# Minibinder swaps against an archaeal LexA repressor DNA-binding domain-containing protein

The target is a LexA repressor DNA-binding domain-containing protein from Archaea.

Target sequence: MDREDKLKEKAREVIENGDRPSARLLAEKMGWSKADIHRCLNILERRGEIKSYRKEVMKGEKMRMIGLNR

Starting minibinder: MDELERLIAGLSDPKKRRLLKEMYKVYKSAGESELKKLDGIEWGLVDLEFNPDLPEDIREVARRLAKAVEAKMKKLKKKKKKR

Co-folded model of the target and the binder:
Amino acid sequence: MDREDKLKEKAREVIENGDRPSARLLAEKMGWSKADIHRCLNILERRGEIKSYRKEVMKGEKMRMIGLNR
Amino acid sequence: MDELERLIAGLSDPKKRRLLKEMYKVYKSAGESELKKLDGIEWGLVDLEFNPDLPEDIREVARRLAKAVEAKMKKLKKKKKKR
């Protein structure tokens, strides 16, 4: 299983548990770096397997949020 | 006379210039109690750095600022441990 596929499956698990997947939450659950998370999310999004959007958490801080395209 | 501040001010995209300016302000002003805030802006900076749809000048500024934020967090974490 690819790294990207592992990340997608983790995002699915988060959604199924009733949480909202963010780049931060997924990094925590996978034990991955910020760079690796964004790189893999970019690949998944280009494949059409996810959508992402940015949510302003506070001034100057935007968090990448993830939705699955199923 | 900070080089990063000059690079940000020179960006032609006004929305990205404003965003990076705001992140830079957080980076400069953050103390030991604001490590979470620094981590949060680093998340956004790495997002910008790795976005292939953004111009290289924006991505390079984001990369440099992300490294500066990381270094500051490491410094602040060491200071916190010594107390």

All structures and binding outcomes here are computed predictions, with no measurements behind them.

## K37R and D47Q

With K37R and D47Q, the binder is predicted to bind far more loosely. In the starting design, binder Lys37 only grazes target Met58, while Asp47 rests against target His38 and forms a salt bridge with Arg54. Neutral glutamine cannot keep that charge pair, but the mutant has no reliable modelled placement, so the cause is uncertain. Neither swap is kept.

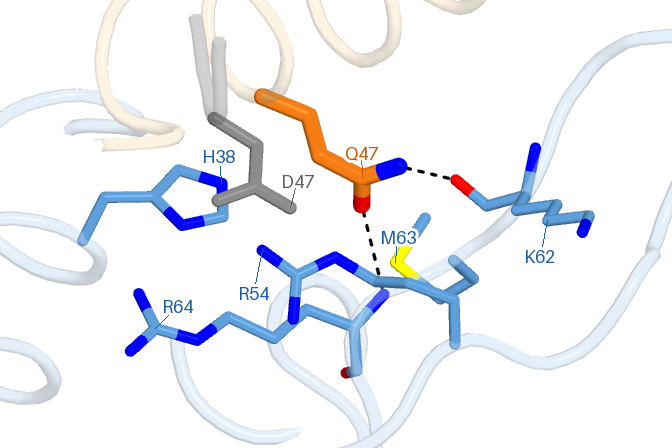
D47Q near target His38, Arg54 and Arg64, with the old side chain gray, the new one orange and target residues blue. Throughout, dashed lines are the polar contacts of just the one model drawn; the discussion ignores those that don't recur across predictions.

## M23N, D47T and P52E

When you put in M23N, D47T and P52E, predicted affinity holds. Binder Asn23 loses methionine's contact with target Gly60, and Thr47 trades the salt bridge for hydrogen bonds to target His38 and the Lys62 backbone. These bonds, plus a new salt bridge from binder Glu52 to target Arg46, may offset the losses. The starting design stays.

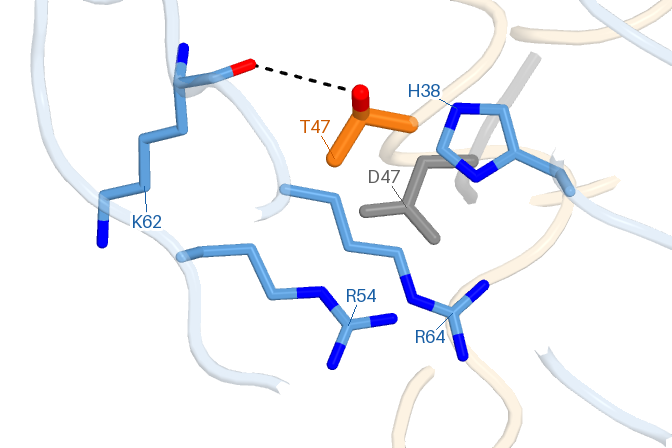
D47T near target His38, Arg54 and Lys62.

## L19H, K37R and G44K

The L19H, K37R and G44K swaps reduce predicted affinity. Binder His19 and Arg37 make no lasting contact, while Lys44 lies against target Glu61. The binder shifts and loses contacts with target Ile37, Lys59 and Gly60, perhaps to accommodate the long lysine. The mutant is dropped.

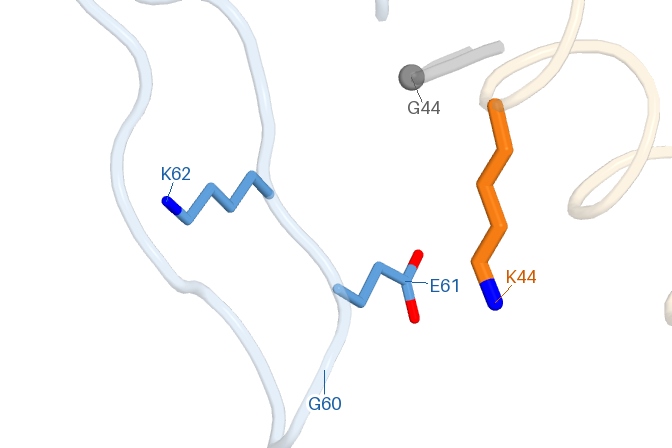
G44K near target Gly60, Glu61 and Lys62.

## M23F, E42A and K81A

According to the model, M23F, E42A and K81A increase binding. Binder Phe23 meets target Glu61, where methionine met Gly60. Ala42 still touches target Lys34 despite losing glutamate's salt bridge, and position 81 stays out of contact. Elsewhere, binder Lys37 gains a salt bridge to target Glu61, and Phe50 reaches target His38. No single swap can be credited, and all three carry forward.

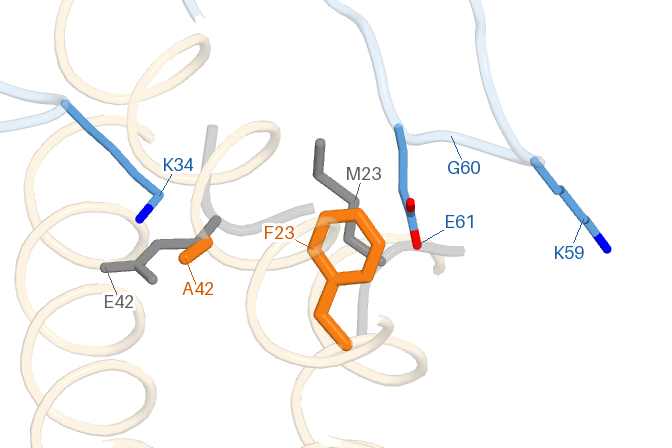
M23F and E42A with target Lys34, Gly60 and Glu61.

## K37R and G44A

Swapping in K37R and G44A is expected to make a stronger binder. In binder helix 3, Arg37 keeps the salt bridge to target Glu61 and adds packing against Met58. Ala44 also touches target Glu61, whereas glycine only brushed Lys62. Arginine's broad tip and alanine's small, helix-favoring side chain may both improve the fit. This becomes the best design so far.

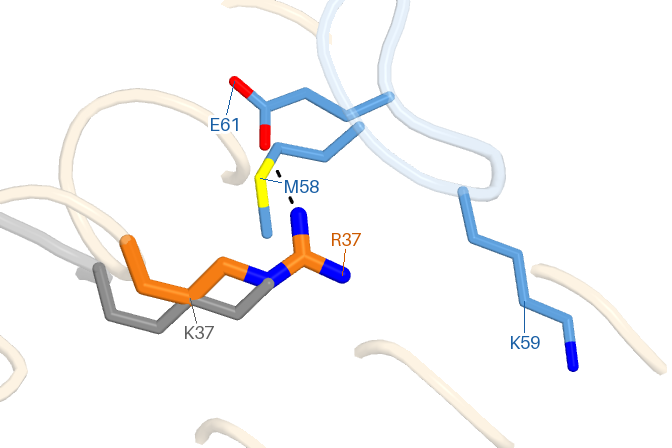
K37R near target Met58, Lys59 and Glu61.

## F50Y and E70P

The F50Y and E70P mutant is predicted to bind far more loosely. Binder Tyr50 hydrogen-bonds to target Arg39 but gives up phenylalanine's packing against His38 and Arg39. Pro70 removes the salt bridge that binder Glu70 makes with target Lys34, and it may also distort helix 4. Both swaps are discarded.

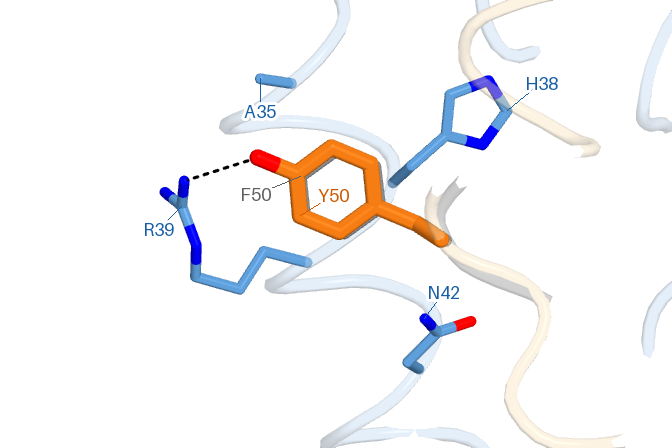
F50Y near target Ala35, His38, Arg39 and Asn42.

## L19Q, R37N and D47N

When you introduce L19Q, R37N and D47N, computed affinity falls sharply. Binder Gln19 replaces packing against target Gly60 with a hydrogen bond to its backbone. Asn37 loses target Met58 and Glu61, and Asn47 offers target Arg54 only a hydrogen bond. The missing charge pairs plausibly contribute, and the mutant is dropped.

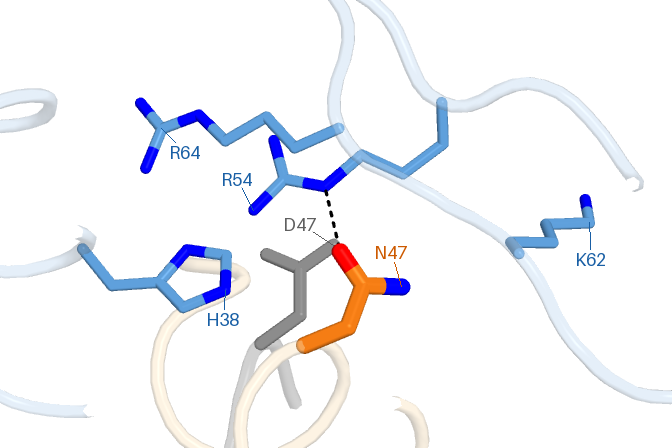
D47N near target His38 and Arg54.

## I41K and E70W

The I41K and E70W swaps reduce modelled affinity. Binder Lys41 forms a salt bridge with target Glu61, which isoleucine hardly reached, but binder Arg37 loses its hold on target Glu61 and Met58. The two positive side chains may compete for one partner. Trp70 also forfeits the bridge to target Lys34. Neither swap is kept.

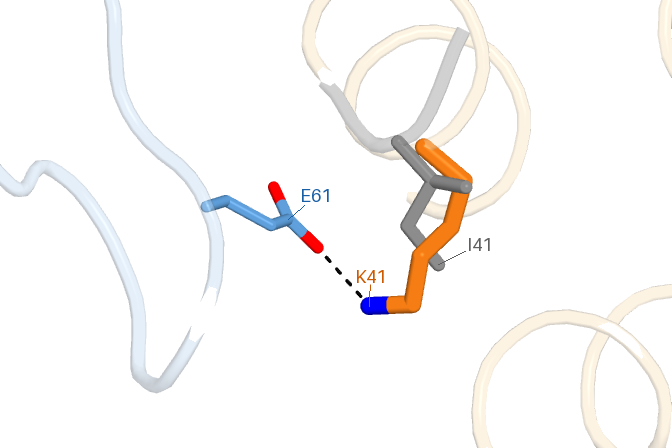
I41K beside target Glu61.

## R37G, G40I and F50I

In the model, R37G, G40I and F50I greatly decrease binding. Binder Gly37 loses arginine's packing and salt bridge, although Ile40 now lies against target Val57, Met58 and Glu61. Ile50 keeps target His38 and Arg39 but loses Ala35 and Asn42. Binder Lys36 also comes near target Arg24, where like charges may repel. The best design so far stands.

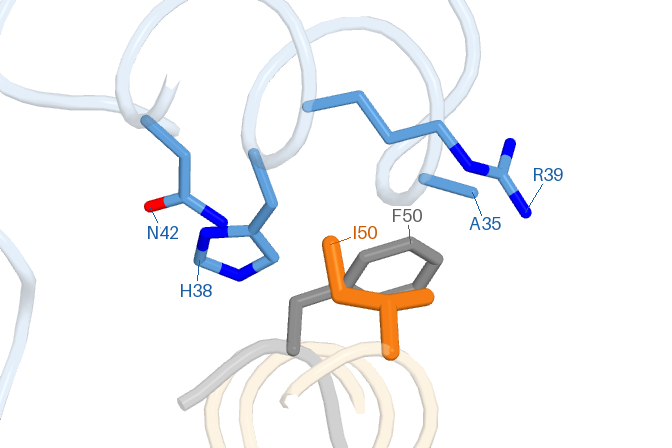
F50I near target Ala35, His38, Arg39 and Asn42.

## F23Q, R37V and D47V

Swapping in F23Q, R37V and D47V is expected to leave a much weaker binder. In the best design so far, Phe23 touches target Gly60, while Arg37 and Asp47 pair with target Glu61 and Arg54. Valine can supply neither charge, though without a dependable bound structure this explanation is tentative. The swaps are dropped.

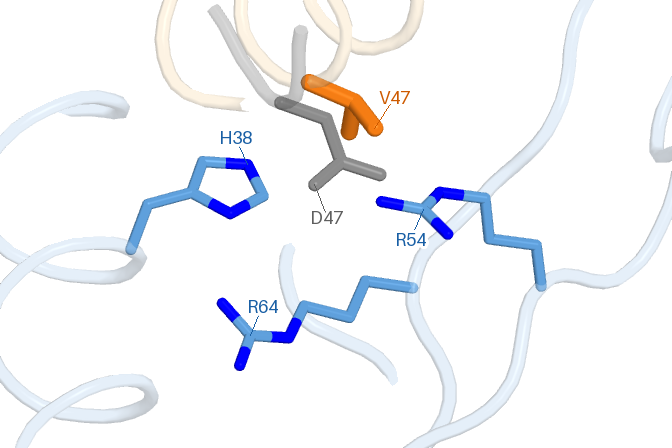
D47V near target His38, Arg54 and Arg64.

## D47W and F50M

With D47W and F50M, predicted binding is far looser. Binder Trp47 spreads over target His38, Ser52, Arg54 and Arg64 but cannot form aspartate's salt bridge. Met50 loses target Ala35, and binder Arg37 loses its bridge to target Glu61. The extra surface apparently fails to repay these losses, and neither swap is kept.

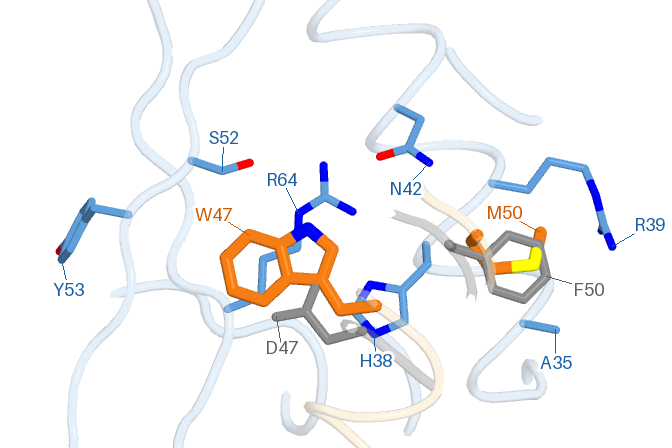
D47W and F50M with target Ala35, His38, Arg39, Ser52 and Arg64.

## P14K, S33A and D47S

When you put in P14K, S33A and D47S, predicted affinity falls steeply. Binder positions 14 and 33 have no stable target contact before or after. Ser47 hydrogen-bonds to target Arg54 but loses the charge pair and the packing against His38, making it the likeliest cause. The mutant is discarded.

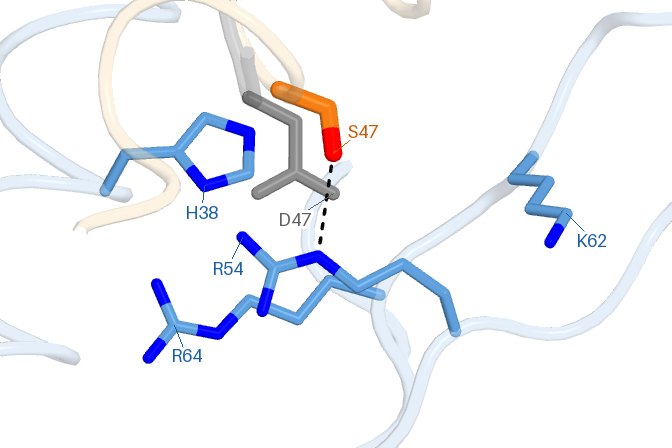
D47S near target His38 and Arg54.

## V46A and F50L

The V46A and F50L swaps lower computed affinity. Binder Val46 nestles against target Lys34, Ala35 and His38, a patch that alanine scarcely reaches. Leu50 keeps the same partners as phenylalanine, so the smaller residue at 46 is the more visible suspect, though it is not tested alone. Both swaps are dropped.

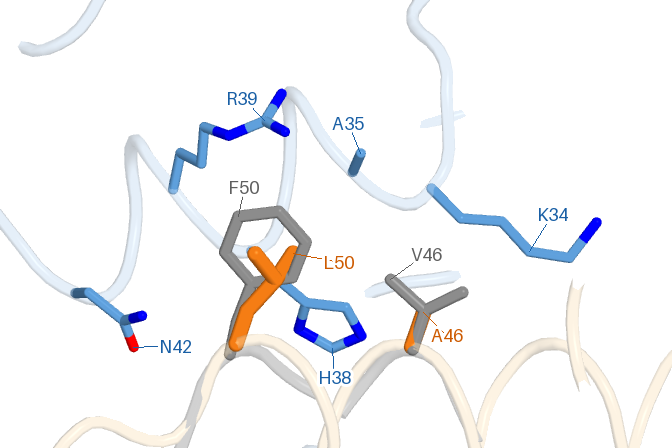
V46A and F50L with target Lys34, Ala35, His38 and Arg39.

## K15E, L20F and S33A

According to the model, K15E, L20F and S33A leave binding about the same. Binder positions 15 and 20 in helix 2 and loop position 33 make no lasting target contact in either form, which probably explains the tolerance. The swaps are not carried forward.

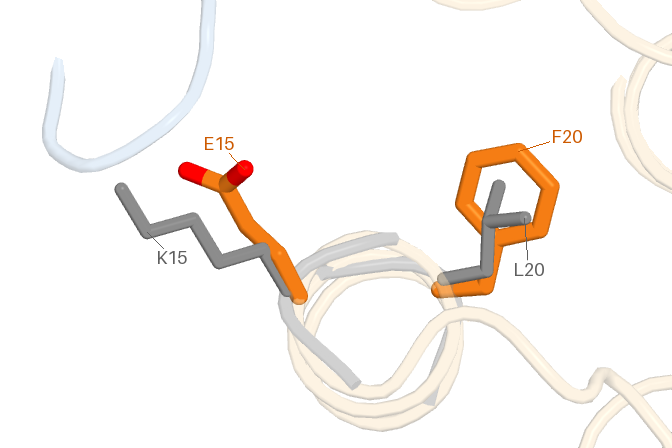
K15E and L20F, with no target residue close enough to draw.

## G40K, A42W and V46Q

Swapping in G40K, A42W and V46Q gives a far weaker predicted binder. Beforehand, binder Gly40 skims target Arg24 and Glu61, while Ala42 and Val46 both sit against target Lys34. Larger side chains may crowd this face, but the mutant cannot be placed reliably, so contacts cannot settle it. None of the swaps is kept.

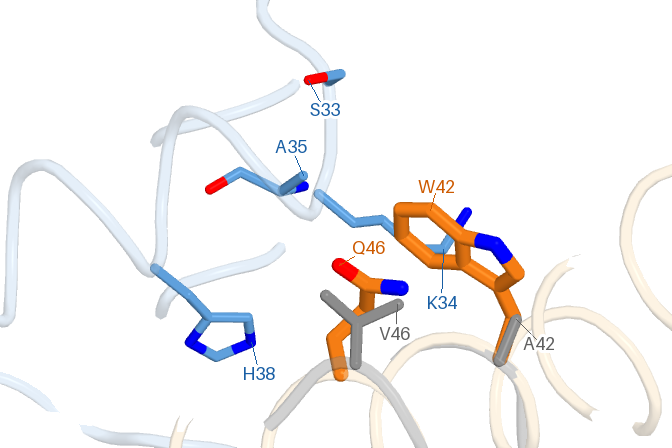
V46Q and A42W laid onto the earlier design's pose, near target Lys34, Ala35 and His38.

## A42S and A44S

The A42S and A44S mutant is predicted to bind much like the best design so far. Binder Ser42 still touches target Lys34, and Ser44 exchanges packing against target Glu61 for a hydrogen bond to the Lys62 backbone. Serine seems small enough for both sites, but the alanines stay.

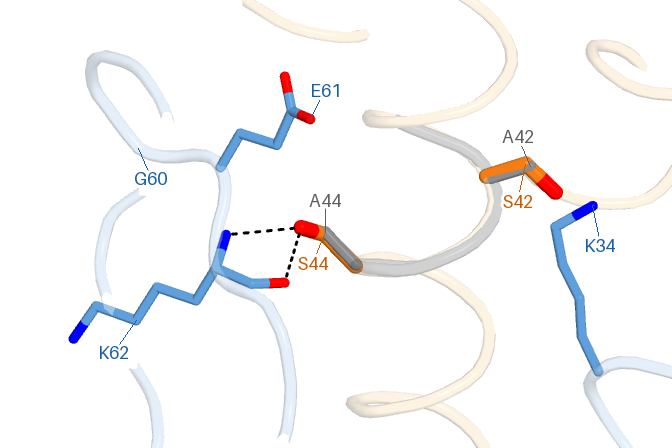
A42S and A44S with target Lys34, Glu61 and Lys62.

## Final design: M23F, K37R, E42A, G44A and K81A

The best design overall carries these five swaps. It has a confidently modelled interface and is predicted to bind far better than the start.

Final sequence: MDELERLIAGLSDPKKRRLLKEFYKVYKSAGESELKRLDGIAWALVDLEFNPDLPEDIREVARRLAKAVEAKMKKLKKKKAKR

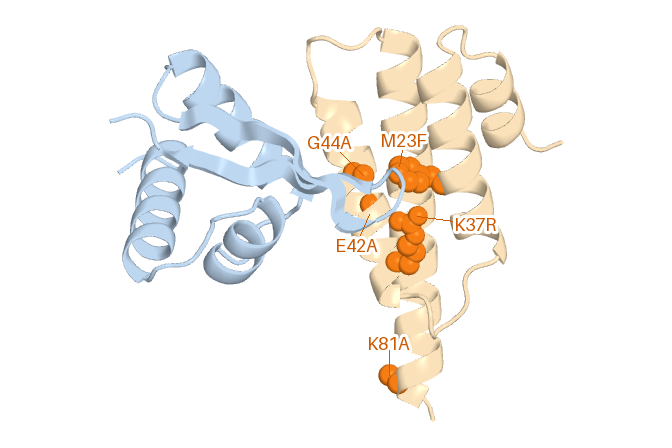
The final complex, with the target pale blue, the binder pale orange and side chains that differ from the start as orange spheres.

## What this target wants

The predictions favor a hydrophobic face on binder helix 3. Trp43, never swapped here, contacts target Ala23, Arg24, Ala27, Lys34, Ile37, His38 and Met63. Branched Val46 and aromatic Phe50 cover the target helix around Ala35 and His38. Every mutant altering either fares worse, though always alongside other swaps. From binder helix 2, Leu19 and Phe23 add nonpolar contact with target Gly60.

Around this face, the predictions favor complementary charges: binder Asp39 with target Arg24 and Lys34, Glu70 with target Lys34, Asp47 with target Arg54, and Arg37 with target Glu61. Context matters, since Arg37 appears in two weaker mutants of the starting design before it joins an improved one. Of the Asp47 replacements, only threonine holds level, in a mutant that gains a salt bridge elsewhere.

Small residues, alanine or serine, suit binder positions 42 and 44. The predictions argue against bulk at 40, 42 and 44, a competing positive charge at 41, proline within helix 4, and giving up the charges at 37, 47 or 70 without compensation.